Client: My target is thioredoxin, a small redox protein. Where does my 66-residue minibinder sit on it?

Target sequence: MNKHLSDKNFELAIKENGNIVIDFWADWCMPCKMLEPILEEVEKELNIKLYKVNVDDYPNLAEKYNILSIPTLLCFKNGSLVGRITGAMPKQRLYSKLKEIFEL

Starting binder: MESELEKRVKKKAKELQEFFKSMGVENVEPVIKEYDPNRLTLQFSKFLVTIHFEDDDEWVEVRRLR

Folding the sequences together gives this model.
């Protein structure tokens, strides 16, 4: 499945088995761009699946999940929303928060 | 700590201003909207940037106003 989600495949992605992280971002968000490489590292280290949603391309998805500021990570575990993280934080802090949310 | 914190804030604000300018945003002078020991909110045109301070870490979120 394409890493960049649309309104057509978002629901399929969040219903996948395992630990899913949806990164809401935009081109005007400097911290979103800085967070991306950190998320790629954490994706491999924690065996999570990372997807991205551009809030300018899909504002309806951002509204549906009350995405007020970015970056925001929505965390789904086996189809259920189990947490969210707002803001671009240092890798170690992000790593710890994701482990807590996913109970790893 | 006022001098070191002010230096960090000015550096971050300058980086953000330059970033927004490169994106074509007009009127990129920062305006302080909220300030306390643990967070600072700056407005650049229609963008609110909140910088969180915790220990030696900082992290950033952005909201677009409409």
């Amino acid at each position: 499945m394409n890493k960049h989600l649309s309104d057509k495949n978002f629901e399929l992605a969040i219903k996948e088995n395992g630990n899913i992280v949806i990164d809401f971002w935009a081109d005007w968000c400097m911290p979103c761009k800085m967070l991306e490489p950190i998320l790629e590292e954490v994706e491999k280290e924690l065996n999570i699946k990372l997807y991205k949603v551009n809030v300018d391309d899909y504002p309806n998805l951002a509204e549906k999940y009350n995405i007020l500021s970015i970056p925001t990570l929505l965390c789904f575990k086996n189809g259920s929303l189990v947490g969210r993280i707002t803001g671009a934080m240092p890798k170690q802090r992000l790593y710890s928060k994701l482990k807590e949310i996913f109970e790893l | 700590m006022e001098s070191e914190l002010e230096k960090r804030v000015k550096k971050k604000a300058k980086e953000l201003q330059e970033f927004f300018k490169s994106m074509g945003v007009e009127n990129v002078e920062p305006v302080i909207k909220e300030y306390d020991p643990n967070r600072l909110t700056l407005q650049f045109s229609k963008f609110l940037v909140t910088i969180h301070f915790e220990d030696d870490d900082e992290w950033v979120e952005v909201r677009r106003l409409r």

Consultant: It covers the active-site region and neighbouring loops. All structures and binding outcomes here are computational estimates, and none has been measured.

The binder's fourth strand makes backbone hydrogen bonds from Val60 to target Ala88 and from Val62 to target Ile70. On its first helix, Phe19 lies against target Trp28, Cys29, Met30 and Lys33. Binder Glu54 and Asp57 form salt bridges with target Arg93.

Client: What does E58S do to the binder?

Consultant: Computed binding goes down, so the starting design remains the parent, the one we build on. This fourth-strand position only grazes target Ala88 and Pro90, and serine also brushes Met89. Those contacts don't explain the loss.

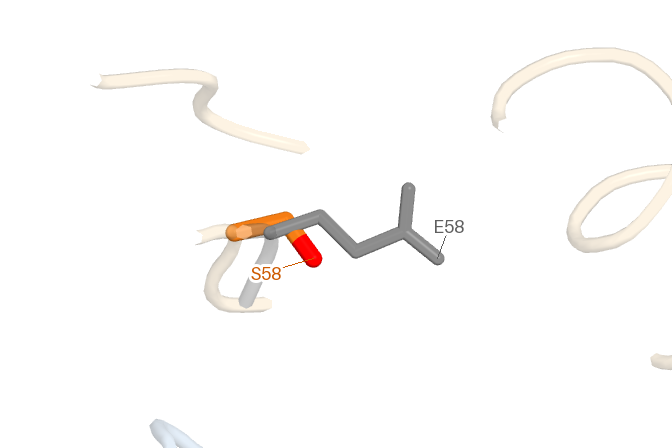
E58S, with no target residue near enough to draw; close-ups show old side chains in gray, new ones in orange and target residues in blue. Only one of the repeated predictions is pictured each time, with dashes for its possible hydrogen bonds; only those that persist from model to model count as bonds in the text.

Client: And F47Y+V60S?

Consultant: This variant is expected to be a stronger binder and becomes the parent. Tyr47, on the third strand, still rests on target Trp28. Ser60 gives up valine's contact with target Pro31 but keeps the backbone bond. Elsewhere, binder Asp55 gains a salt bridge to target Arg93, while Glu61 loses its hydrogen bond to target Ser69. The new bridge may help, but neither edit can be credited alone.

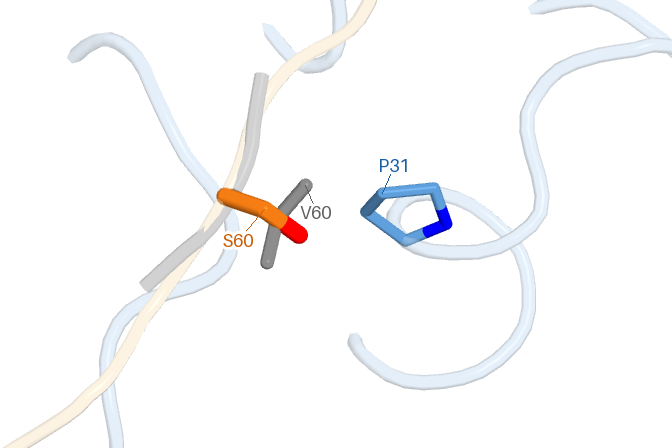
V60S beside target Pro31.

Client: How about F19M+E61M?

Consultant: Computed binding goes down sharply. In the parent, Phe19 covers the patch around target Trp28, and Glu61 meets target Ser69 and Thr86. The variant cannot be placed reliably, so its contacts are unknown.

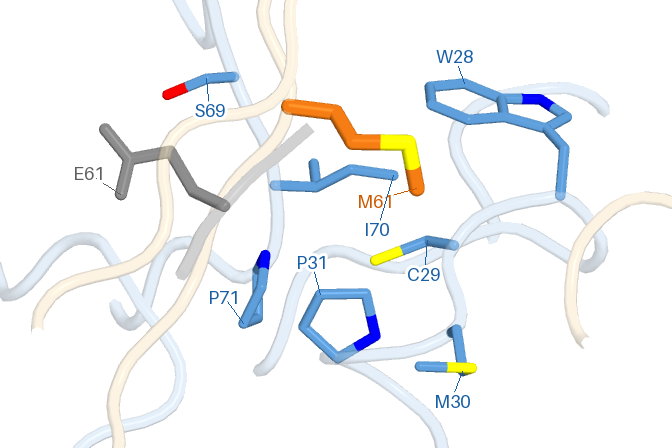
E61M laid onto the parent's pose, with target Trp28, Pro31, Ser69 and Ile70.

Client: What happens with E15F+F19A+Y47F?

Consultant: It is expected to be a weaker binder. Phe15 reaches target Met30, which glutamate only skimmed, and Phe47 keeps target Trp28. But Ala19 merely brushes Met30, abandoning phenylalanine's broad contact. A ring one helical turn away probably cannot replace that cover.

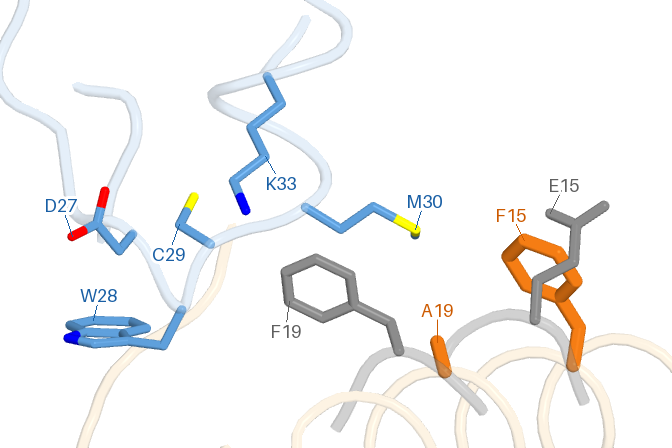
F19A and E15F near target Trp28, Cys29, Met30 and Lys33.

Client: And F19W+D57M+R63F?

Consultant: Computed binding goes far down. Trp19 keeps the old contacts and adds a hydrogen bond to target Trp28's backbone, while Phe63 trades target Ser69 for Leu68. Uncharged Met57 cannot bridge to target Arg93, and binder Asp55 loses its bridge too. Lost charge pairing is a plausible cause, though it isn't isolated.

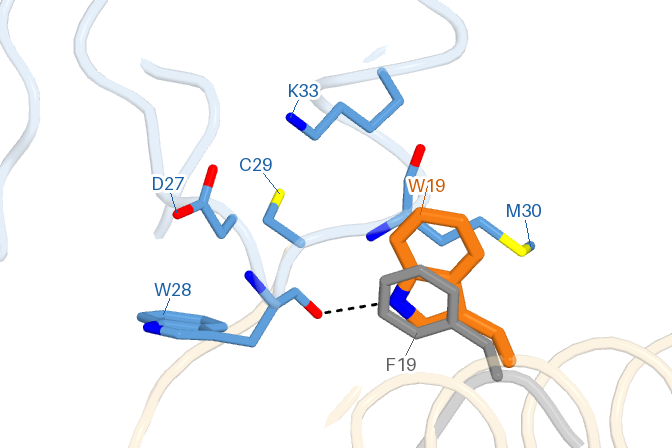
F19W with target Trp28, Cys29, Met30 and Lys33.

Client: What about E58F+E61T+R64I?

Consultant: A much weaker binder is expected, with no dependable bound arrangement. All three edits fall on the fourth strand, where the parent's Glu61 touches target Ser69 and Thr86, and Arg64 lies on target Trp28 and pairs with target Asp56. Isoleucine cannot supply that charge, but the edits' effects can't be separated.

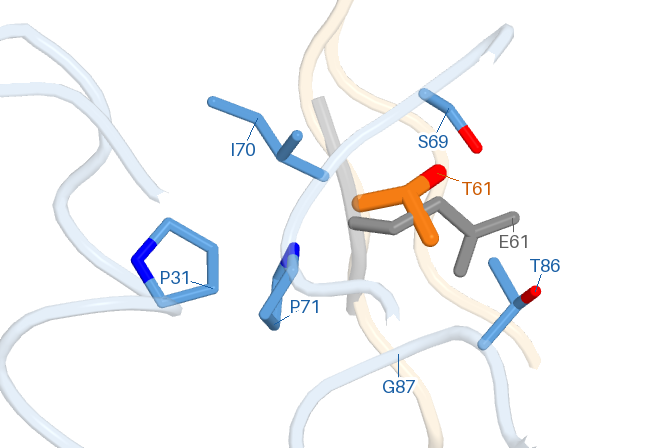
E61T near target Ser69, Ile70 and Thr86.

Client: How does D57S+S60A fare?

Consultant: Computed binding drops steeply. Ala60 keeps the backbone bond and touches target Pro31, but Ser57 offers target Arg93 a hydrogen bond in place of a salt bridge. A neutral polar group may be a poor substitute there.

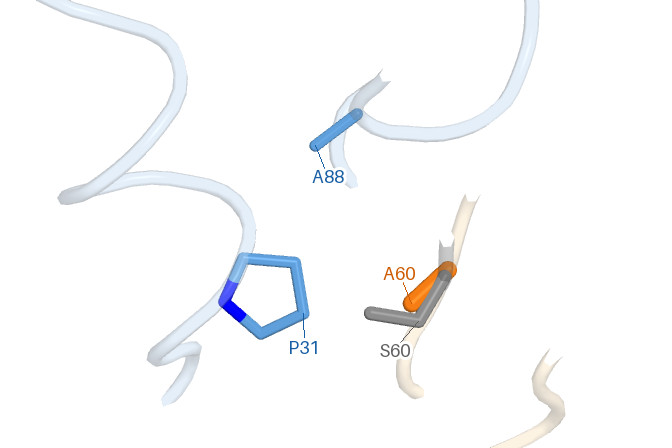
S60A with target Pro31 and Ala88.

Client: And D55L+S60A?

Consultant: This is also expected to be a much weaker binder. Ala60 behaves as before, while Leu55, in a loop, loses the bridge to target Arg93 and finds no lasting contact. Binder Trp59 also slips off target Gly87 and Ala88. The missing acid may matter, but both variants share S60A.

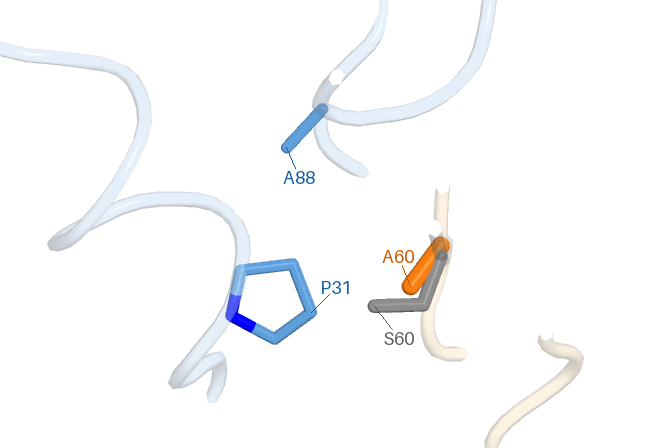
S60A beside target Pro31 and Ala88.

Client: What comes of L16F+I32V+Y47F?

Consultant: Computed binding goes up, and all three edits carry forward. On the helix, Leu16 touched only target Met30, whereas Phe16 spans Met30 and Pro31, plausibly covering that nonpolar surface better. Binder position 32 stays off the interface, and 47 stays on target Trp28. No edit's share is isolated.

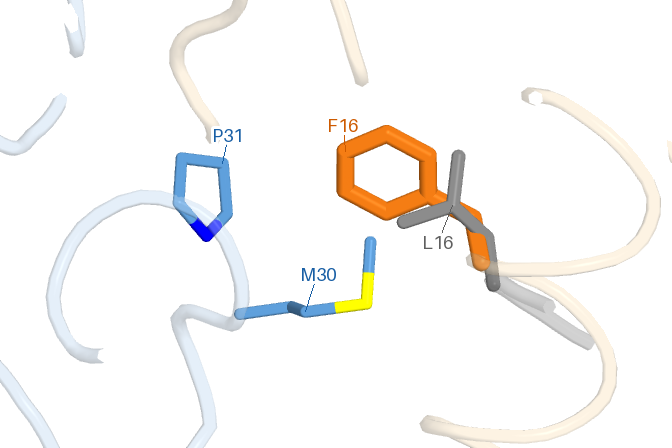
L16F with target Met30 and Pro31.

Client: And F16S+D57E+R64Q?

Consultant: Expect a far weaker binder. Ser16 loses the ring's contacts, and Gln64 stays on target Trp28 without bridging to target Asp56. Glu57 keeps its salt bridge but leaves target Pro90. Any of these losses could contribute.

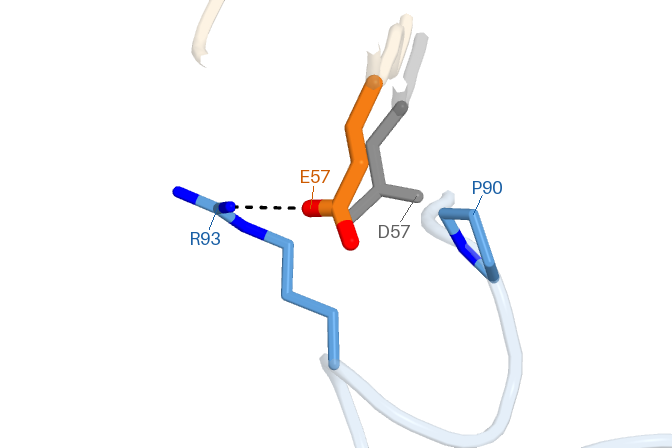
D57E near target Pro90 and Arg93.

Client: What does L40V do?

Consultant: Computed binding goes up, making this the parent. Neither leucine nor valine at this second-strand position has a steady hold on the target, so contacts don't explain the gain.

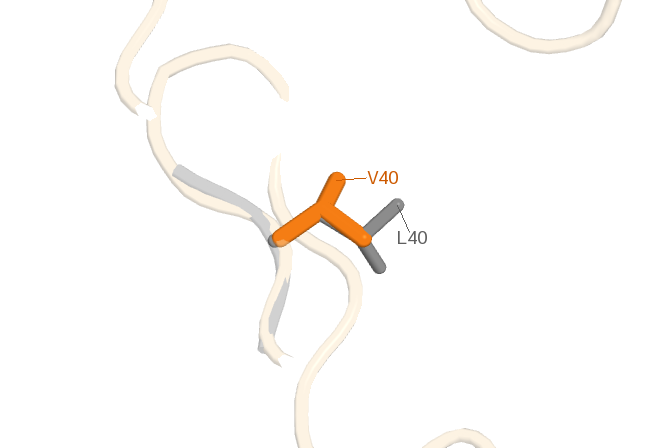
L40V, with no target residue close enough to show.

Client: What about E54R?

Consultant: Computed binding is about level, and the parent stays. On the third strand, Arg54 still touches target Arg93, but like charges replace a salt bridge. This bridge appears dispensable, perhaps because binder Asp55 and Asp57 remain.

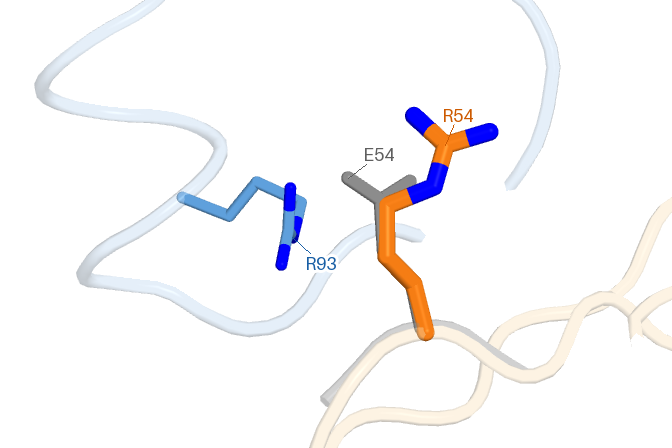
E54R beside target Arg93.

Client: And S60A+R64K?

Consultant: Expected binding is essentially unchanged, so neither edit is kept. Ala60 makes serine's contacts, and Lys64 keeps target Trp28 but loses the bridge to target Asp56. Alanine seems tolerated, which points toward binder Asp55 and Asp57 in the earlier S60A losses, although the parent has since changed.

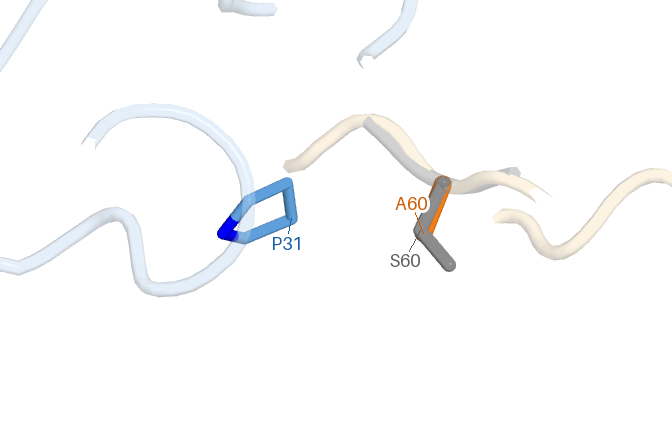
S60A next to target Pro31.

Client: How about F47L+E61K?

Consultant: Computed binding goes down a long way. Leu47 still meets target Trp28, while Lys61 keeps target Ser69 but loses Thr86. Binder Glu54 and Asp57 also fit less closely against target Arg93. The lost ring, the reversed charge or both could be responsible.

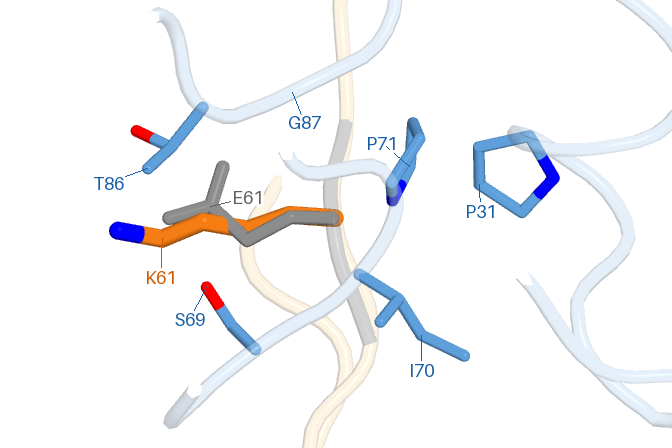
E61K with target Ser69, Ile70 and Thr86.

Client: And E58D?

Consultant: Computed binding holds roughly steady, and the parent is retained. Either acid only skims target Pro90, so shortening the side chain changes little at the interface.

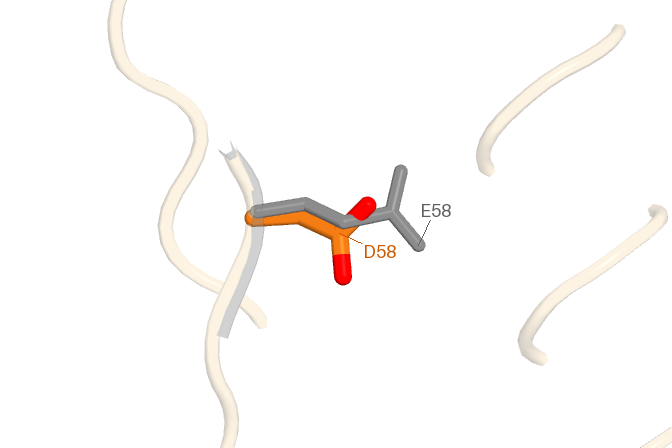
E58D, with no target residue within drawing range.

Client: What happens with S60N+R63K?

Consultant: It is expected to be a weaker binder. Asn60 retains serine's contacts, but Lys63 loses target Leu68 while keeping Ser69, and binder Trp59 leaves target Pro90. Looser packing along the strand may be the reason.

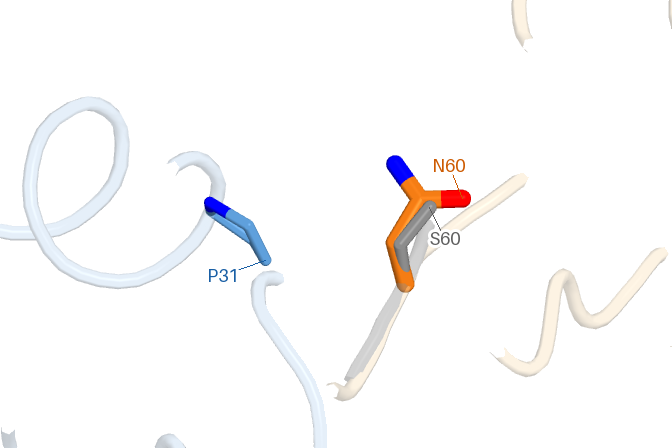
S60N beside target Pro31.

Client: Which design comes out best?

Consultant: The one carrying L16F+I32V+L40V+V60S, with position 47 back to phenylalanine. It is expected to be a far stronger binder than the start, and its modelled interface is confident.

Final binder: MESELEKRVKKKAKEFQEFFKSMGVENVEPVVKEYDPNRVTLQFSKFLVTIHFEDDDEWSEVRRLR

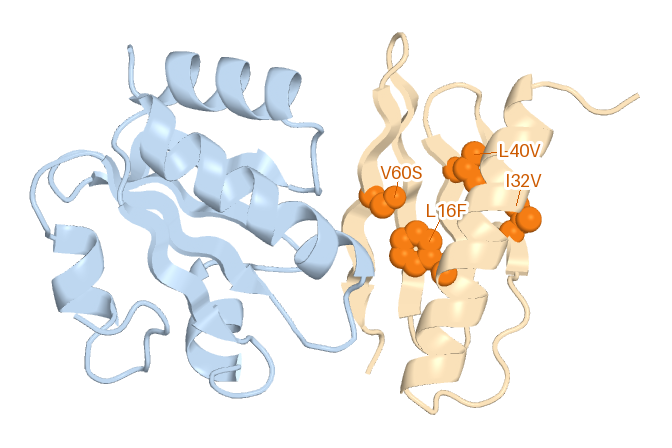
The final complex, with the target pale blue, the binder pale orange and side chains that differ from the start as orange spheres.

Client: So what does this target want from a binder?

Consultant: The predictions favor a strand whose positions 60 and 62 make backbone bonds to target Ala88 and Ile70, with a small residue at 60. Binder Trp59, never varied, spreads over target Gly87 through Pro90. They also favor phenylalanines at binder 16 and 19 and an aromatic ring at 47, covering target Trp28 through Pro31, plus aspartates at binder 55 and 57 facing target Arg93. Valine at binder 40 is favored without any steady contact.

They argue against shrinking those rings, neutralizing those aspartates or replacing binder Glu61, though that evidence comes from combined edits. Salt bridges are not all equal here: those from binder 54 and 64 can each be lost with little change in computed binding.